The binder covers a patch on an HxlR family transcriptional regulator made of two helices and the loops and strands beside them. This surface mixes exposed nonpolar side chains with charged ones, many of them arginines. The binder is a helical miniprotein of 65 residues.

Target sequence: MTRLRAQDTNVCGVTAAIAVIDGKWKTSLLWLLESGPHRPGELRRRLPGISEKVLTQALREMEADGLVDREVHDVVPPKTVYSLTAHGRELSELLGPLSDWGHRRLDRLTEAAAAS

Starting binder sequence: SEEELLEEMFDYLFDLMDEILDYEDLIAASGGSSAYRRAYEYYRREYREYRAIYEARKAEYKAAQ

Modelled complex:
């Protein structure tokens, strides 16, 4: 029997993963960036309702968490392009099965509502 | 096209916001440098003015659809 101190790293690991996708837009951004590099205007078009302030903050948080790379092209005005890191792509792939589970749950909730 | 123009305007607003956030960090790291504060205020004013233009133009485009 392996002795562990009073710490449970499994709870910390799941909590750490959830924290990096915290917020309304980050999972959608991971999904969009799977297809390749994007400029902010392209991301905004695919995410109606997002403001430039919210998009900037979300992408900066994702960069700080190592999920995206930011490339600034040296032109006037500067052009910013975002792409997934290997770390971000790994997380995005892990979200696929979680999304499938979520859709099945929504189906169950819809069926339960229709039955009442 | 007008839609392409709006995307370019959004890119510029994004870049202005990015500058604002960078200068906030520089002000905090420097203990309140007056040079960084002046740059921050410049970009914040530019952002506010440009955003008003962008929102007006976007509203006109949407109304024409």
């Amino acid at each position: 029997m392996t002795r562990l101190r009073a710490q449970d790293t499994n709870v910390c690991g799941v909590t750490a993963a959830i924290a990096v996708i915290d917020g309304k837009w980050k999972t959608s951004l991971l999904w969009l960036l799977e297809s390749g590099p994007h400029r902010p205007g392209e991301l905004r078009r695919r995410l109606p309702g997002i403001s430039e302030k919210v998009l900037t903050q979300a992408l900066r948080e994702m960069e700080a968490d190592g999920l995206v790379d930011r490339e600034v092209h040296d032109v006037v005005p500067p052009k910013t392009v975002y792409s997934l890191t290997a770390h971000g792509r790994e997380l995005s792939e892990l979200l696929g099965p979680l999304s499938d589970w979520g859709h099945r749950r929504l189906d169950r909730l819809t069926e339960a509502a229709a039955a009442s | 096209s007008e839609e392409e123009l709006l995307e370019e305007m959004f890119d510029y607003l994004f870049d202005l916001m990015d500058e604002i956030l960078d200068y906030e960090d520089l002000i905090a790291a420097s203990g309140g440098s007056s040079a960084y504060r002046r740059a921050y205020e410049y970009y914040r004013r530019e952002y506010r003015e440009y955003r008003a233009i962008y929102e007006a133009r976007k509203a006109e485009y949407k109304a024409a659809q």

All structures and changes in binding described here come from computation, with no experiment to confirm them. Each step mutates the parent sequence, meaning the best design so far, and is compared with it.

## Step 1: position 3

Q: What does glutamine in place of Glu3, in the binder's first helix, do?

A: It is predicted to strengthen binding, and Gln3 joins the parent sequence. Both side chains lie against the target's Arg45, so an acid seems unnecessary here. The small contact shifts elsewhere do not clearly explain the gain.

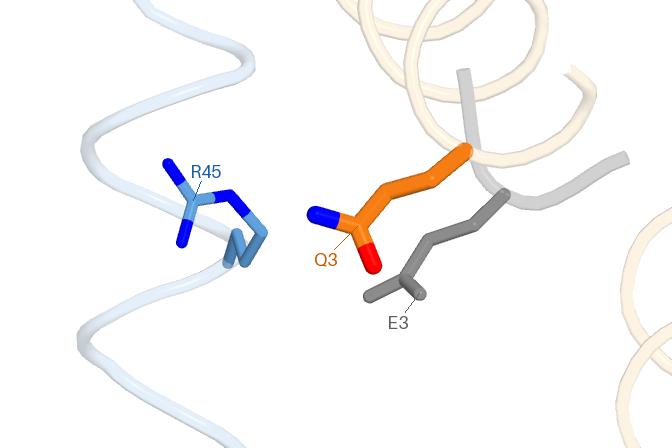
Glutamine in place of Glu3 near Arg45, with the old side chain gray, the new one orange and target residues blue. Throughout, dashed lines are the polar contacts of just the one model drawn; only those that persist from model to model count as bonds in the text.

## Step 2: positions 17 and 21

Q: How does the binder fare with glutamine in place of Met17 and methionine in place of Leu21?

A: It is a far poorer predicted binder, with no reliable placement on the target. In the parent, these first-helix residues cover the target's Lys53, Thr56 and Arg60. A polar amide may suit that surface badly, but the pair cannot be separated yet.

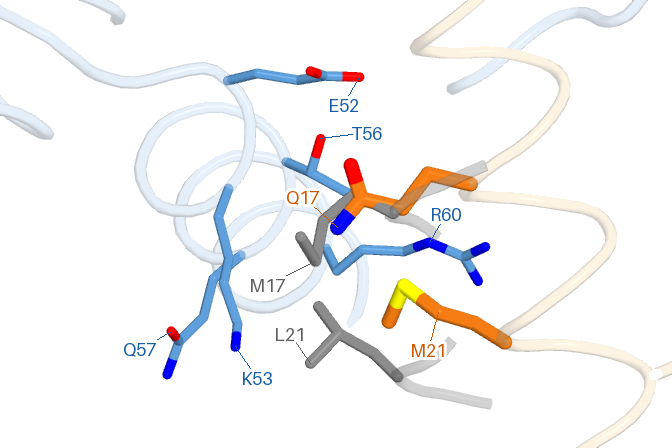
Glutamine in place of Met17 and methionine in place of Leu21, with the target's Glu52, Lys53, Thr56, Gln57 and Arg60.

## Step 3: positions 21 and 47

Q: What about methionine in place of Leu21 with glutamine in place of Tyr47?

A: The modelled interaction gets stronger, and both mutations are kept. Flexible Met21 retains leucine's contacts with the target's Thr56 and Arg60 and also reaches Gln57. On the binder's second helix, Gln47 hydrogen-bonds to the target's Glu52, which the parent's tyrosine only grazes. Either could account for the gain, but suspicion for step 2 now falls on Gln17.

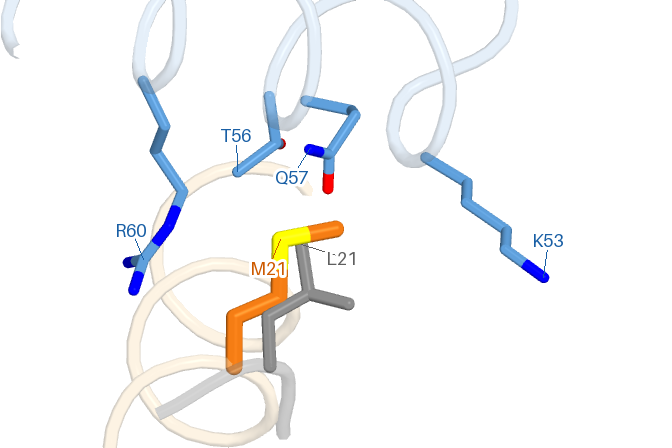
Methionine in place of Leu21, with the target's Lys53, Thr56, Gln57 and Arg60.

## Step 4: position 54

Q: What follows from phenylalanine in place of Tyr54, in the second helix?

A: Predicted binding is about the same, so the parent stands. Removing the hydroxyl trades a hydrogen bond to the target's Arg44 for a glancing contact, suggesting that this bond contributes little.

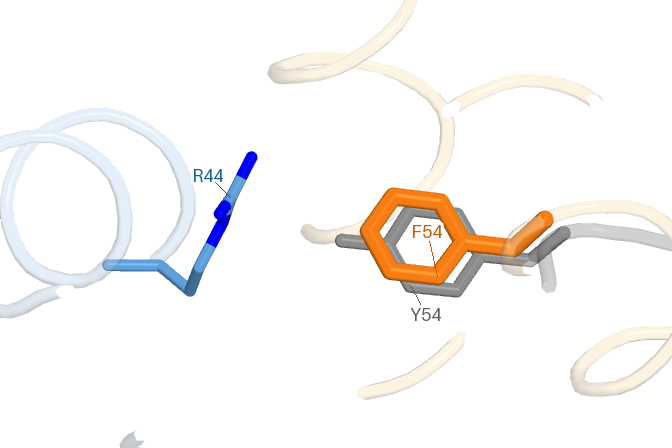
Phenylalanine in place of Tyr54, beside the target's Arg44.

## Step 5: position 17

Q: What is the effect of asparagine in place of Met17?

A: The design is much less likely to bind, by the model, and its position on the target becomes uncertain. Met17 rests on the target's Glu52, Lys53 and Thr56, whose carbon atoms offer a surface for nonpolar packing. Short, polar asparagine probably cannot cover it.

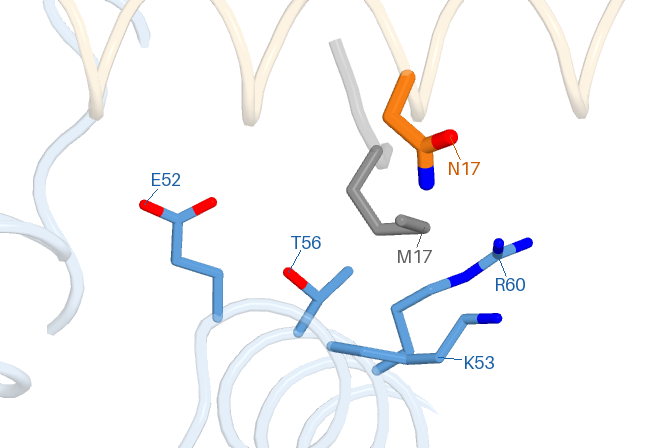
Asparagine in place of Met17, with the target's Glu52, Lys53, Thr56 and Arg60.

## Step 6: positions 7 and 10

Q: What happens with aspartate in place of Glu7 and tryptophan in place of Phe10?

A: The variant is predicted to bind far more weakly, and no dependable complex emerges. The parent's Glu7 forms a salt bridge with the target's Arg45, while Phe10 nestles among Pro40, Gly41, Arg44, Ser51, Glu52 and Leu55. Aspartate may fall short, tryptophan may overfill the site, or both.

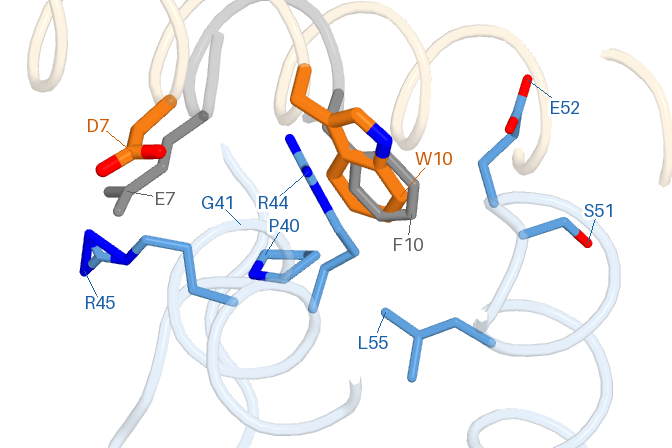
Aspartate in place of Glu7 and tryptophan in place of Phe10, with target residues including Pro40, Arg44, Arg45 and Leu55.

## Step 7: positions 18 and 21

Q: How do glutamine in place of Asp18 and tyrosine in place of Met21 compare with the parent?

A: Together they are predicted to weaken binding greatly, leaving the binding mode unresolved. Neutral glutamine cannot reproduce Asp18's salt bridges to the target's Arg60 and Arg70. A rigid ring may also fit worse than methionine over Thr56, Gln57 and Arg60.

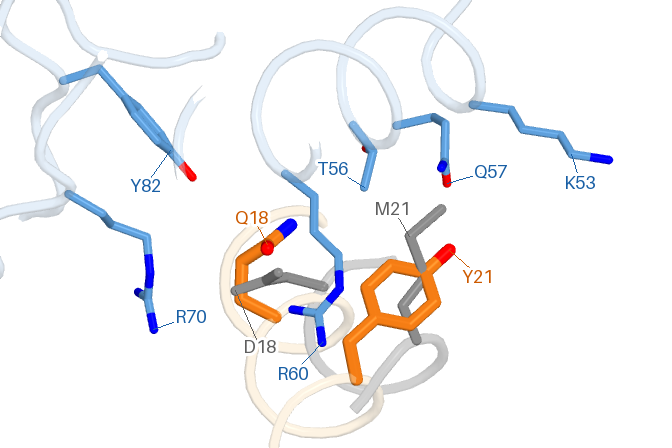
Glutamine in place of Asp18 and tyrosine in place of Met21, with target residues including Thr56, Gln57, Arg60 and Arg70.

## Step 8: positions 10 and 17

Q: What comes of tyrosine in place of Phe10 and serine in place of Met17?

A: The modelled interaction gets much weaker, with no trustworthy arrangement of the chains. Tyrosine adds a hydroxyl to the ring lodged by the target's Pro40 and Leu55, and serine strips away most of Met17's packing surface. Given step 5, serine alone might explain the loss.

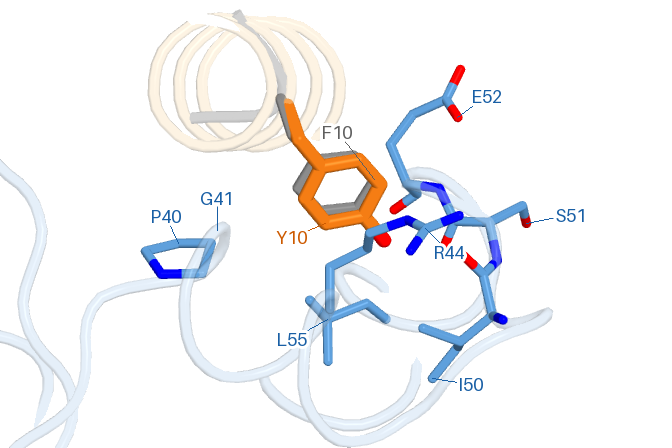
Tyrosine in place of Phe10, laid onto the parent's pose, among target residues including Pro40, Arg44, Glu52 and Leu55.

## Step 9: position 22

Q: What does glutamine in place of Asp22, in the first helix, change?

A: It makes a poorer predicted binder. Aspartate forms a salt bridge with the target's Arg60, whereas glutamine only brushes that arginine. The negative charge therefore appears useful.

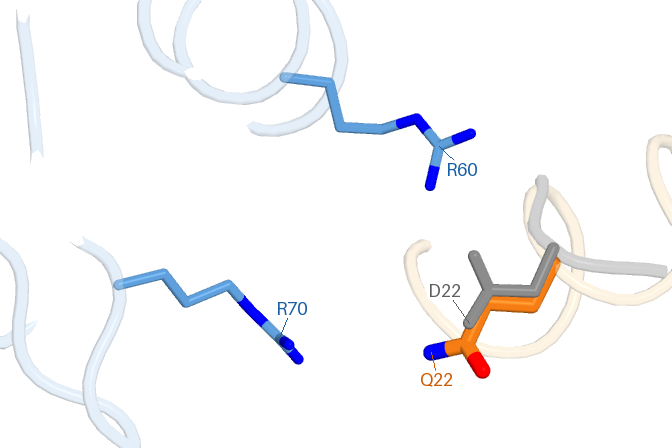
Glutamine in place of Asp22, near the target's Arg60 and Arg70.

## Step 10: positions 18 and 51

Q: What results from phenylalanine in place of Asp18 and tyrosine in place of Arg51?

A: Binding becomes far less likely, by the model, which cannot place the binder with confidence. The rings remove the charges that pair Asp18 with the target's Arg60 and Arg70, and second-helix Arg51 with the target's Glu52. Either loss, or the added bulk, could be responsible.

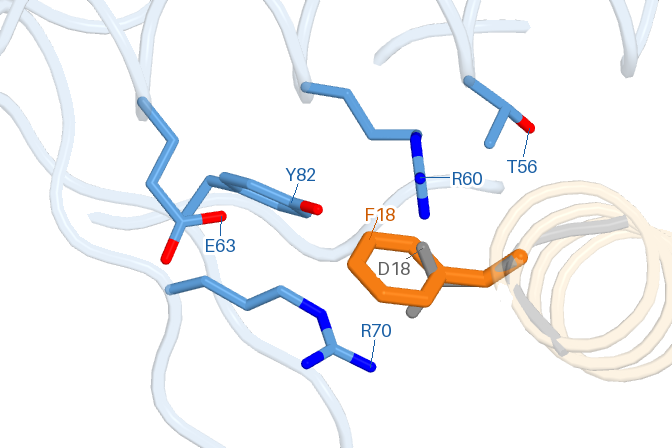
Phenylalanine in place of Asp18, with the target's Thr56, Arg60, Glu63, Arg70 and Tyr82.

## Step 11: positions 18 and 51

Q: And with glutamate in place of Asp18 and lysine in place of Arg51?

A: This design is predicted to bind more tightly and becomes the parent sequence. Both charges survive: Glu18 pairs with the target's Arg70, and Lys51 packs against and pairs with Glu52. Position 18 gives up its salt bridge and backbone hydrogen bond to Arg60, so the contacts do not explain the improvement, and neither mutation can be credited alone.

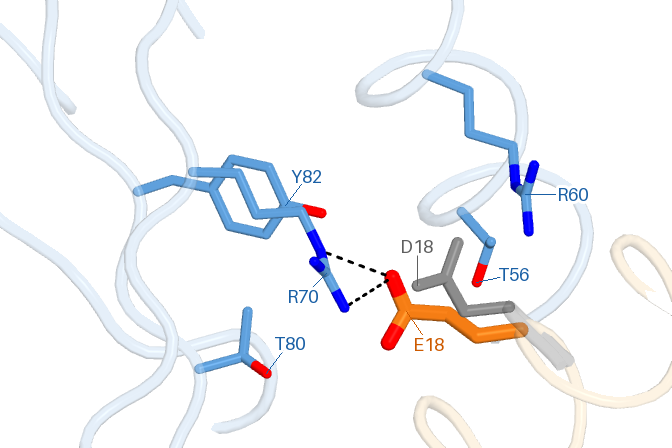
Glutamate in place of Asp18, with the target's Thr56, Arg60, Arg70, Thr80 and Tyr82.

## Step 12: positions 17 and 18

Q: What do phenylalanine in place of Met17 and phenylalanine in place of Glu18 do?

A: They give a much poorer predicted binder with no well-defined pose. The acid facing the target's Arg70 is gone, and a stiff ring replaces the pliable chain on Glu52, Lys53 and Thr56. Nonpolar character may not be enough at position 17, though the lost charge could equally be the cause.

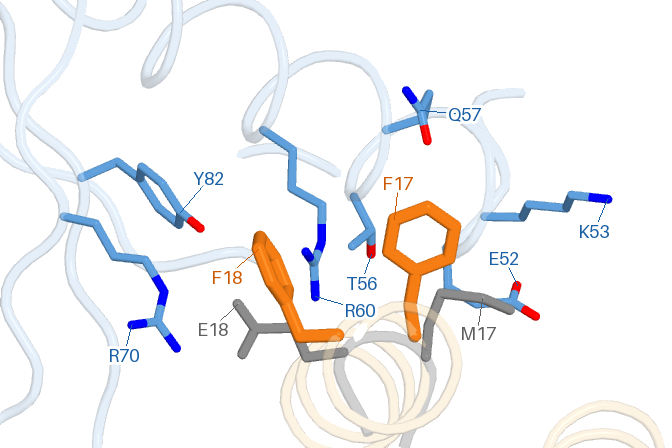
Phenylalanine in place of both Met17 and Glu18, laid onto the parent's pose, with target residues including Lys53, Thr56, Arg60 and Arg70.

## Step 13: position 14

Q: How does serine in place of Phe14, in the first helix, fare?

A: The modelled interaction is essentially unchanged, and Phe14 stays. Its ring touches the target's Pro40, Leu55, Thr56, Leu59 and Tyr82, while serine reaches only Pro40. New contacts from the binder's Glu7, Asp11 and Tyr12, with the target's Glu42, Arg39 and Pro77 respectively, may compensate. Extensive packing does not prove that a residue is indispensable.

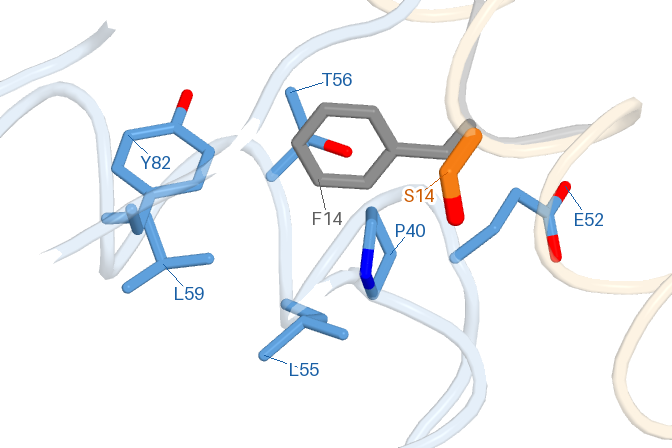
Serine in place of Phe14, with target residues including Pro40, Leu55, Leu59 and Tyr82.

## Step 14: position 11

Q: What is the result of leucine in place of Asp11, in the first helix?

A: It is predicted to weaken binding sharply, and the docking becomes unreliable. Asp11 forms a salt bridge with the target's Arg39 and a hydrogen bond to the backbone of Gly41. Leucine can make neither, probably leaving those polar groups without a partner.

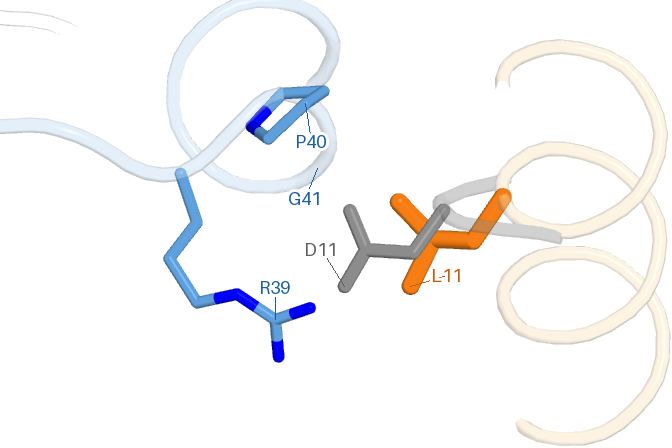
Leucine in place of Asp11, beside the target's Arg39, Pro40 and Gly41.

## Step 15: positions 11 and 25

Q: What about glutamate in place of Asp11 with asparagine in place of Asp25?

A: The variant is predicted to bind much more weakly. Glu11 keeps the bonds to the target's Arg39 and Gly41 and adds one to the backbone of Glu42, but also approaches Glu42's negative charge. The binder's Gln3 and Glu7 both lose hold of the target's Arg45. Position 25 only skims Arg60 before and after, so the longer acid is the likelier cause, though it is not tested alone.

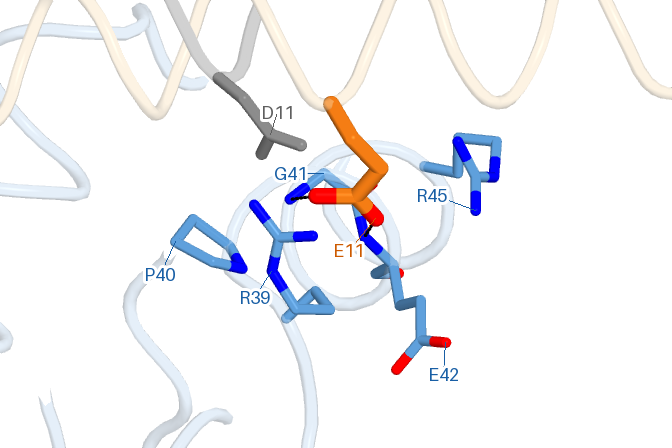
Glutamate in place of Asp11, with the target's Arg39, Pro40, Gly41, Glu42 and Arg45.

## Step 16: position 15

Q: What does tyrosine in place of Asp15, in the first helix, do?

A: It yields a better predicted binder and is carried forward. Aspartate hardly reaches the target's Thr80, whereas tyrosine lies against Pro78 in a loop. The binder's Tyr12 also meets Pro77, and Glu7 gains a salt bridge to the target's Arg39. Aromatic rings pack well on proline, which plausibly contributes.

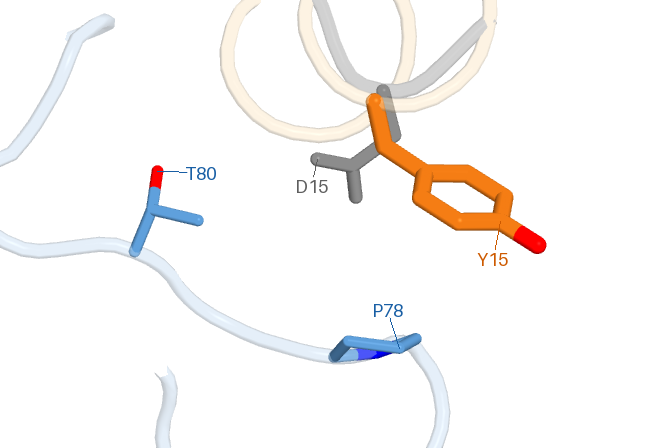
Tyrosine in place of Asp15, near the target's Pro78 and Thr80.

## Step 17: positions 25 and 54

Q: What follows from glutamate in place of Asp25 and phenylalanine in place of Tyr54?

A: Predicted binding holds roughly level, and neither mutation is adopted. In this parent Asp25 forms a salt bridge with the target's Arg60, which glutamate preserves. Phe54 swaps a hydrogen bond to the target's Arg44 for packing, apparently at little cost.

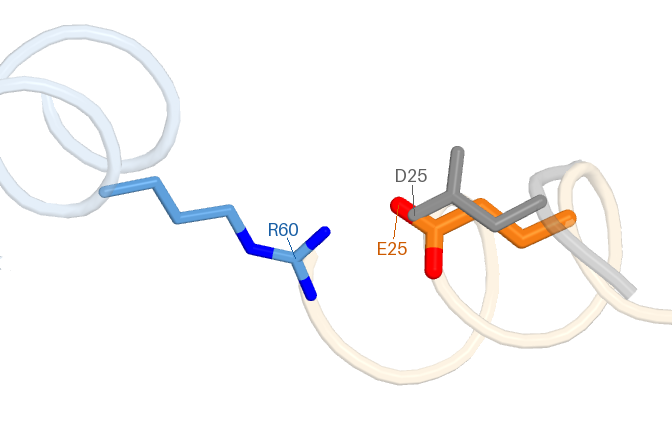
Glutamate in place of Asp25, beside the target's Arg60.

## Step 18: position 25

Q: What does glutamate in place of Asp25 do alone?

A: The design is about as likely to bind as its parent, by the model, so Asp25 remains. Either acid pairs with the target's Arg60. Glu18 gains a backbone hydrogen bond with that arginine while Met21 loses contact with the target's Gln57, changes that may offset each other.

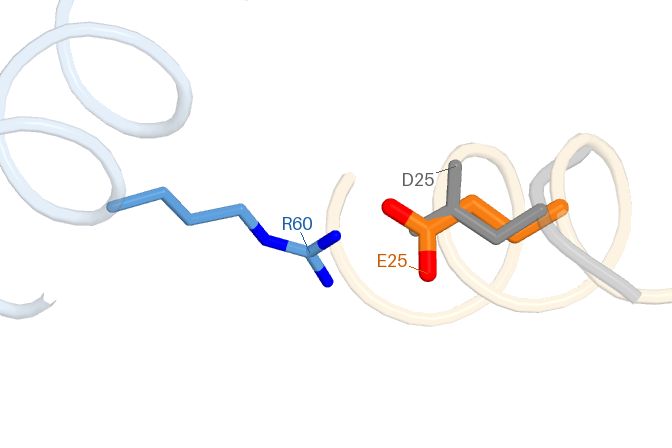
Glutamate in place of Asp25 as a single mutation, with the target's Arg60.

## What the target wants

The best design comes from step 16 and carries Gln3, Tyr15, Glu18, Met21, Gln47 and Lys51. It is a far better predicted binder than the starting sequence, and its interface is modelled with confidence.

Final binder sequence: SEQELLEEMFDYLFYLMEEIMDYEDLIAASGGSSAYRRAYEYYRREQREYKAIYEARKAEYKAAQ

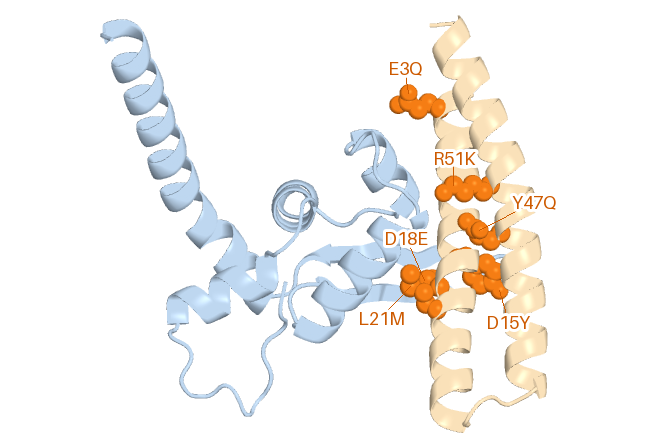
The final complex, with the target pale blue, the binder pale orange and side chains that differ from the start as orange spheres.

The predictions favor a first helix with nonpolar packing flanked by acids. Phe10 sits by the target's Pro40 and Leu55, Met17 and Met21 lie along the helix bearing Thr56, and Tyr15 extends the interface to Pro78. Among the binder's acids, Glu7 and Asp11 meet the target's Arg39, Glu18 meets Arg70, and Asp22 and Asp25 meet Arg60. On the second helix, polar Gln47 and positive Lys51 complement the target's Glu52. Neutral glutamine suits binder position 3, and there is latitude at 14, at 54 and between acids at 25.

The predictions argue against short polar residues at position 17, removing the acid at 11 or 22, and probably lengthening it at 11. Larger rings at 10, a shorter acid at 7, loss of charge at 18 or 51, and aromatics at 17 or 21 also look best avoided, although that evidence comes only from paired mutations.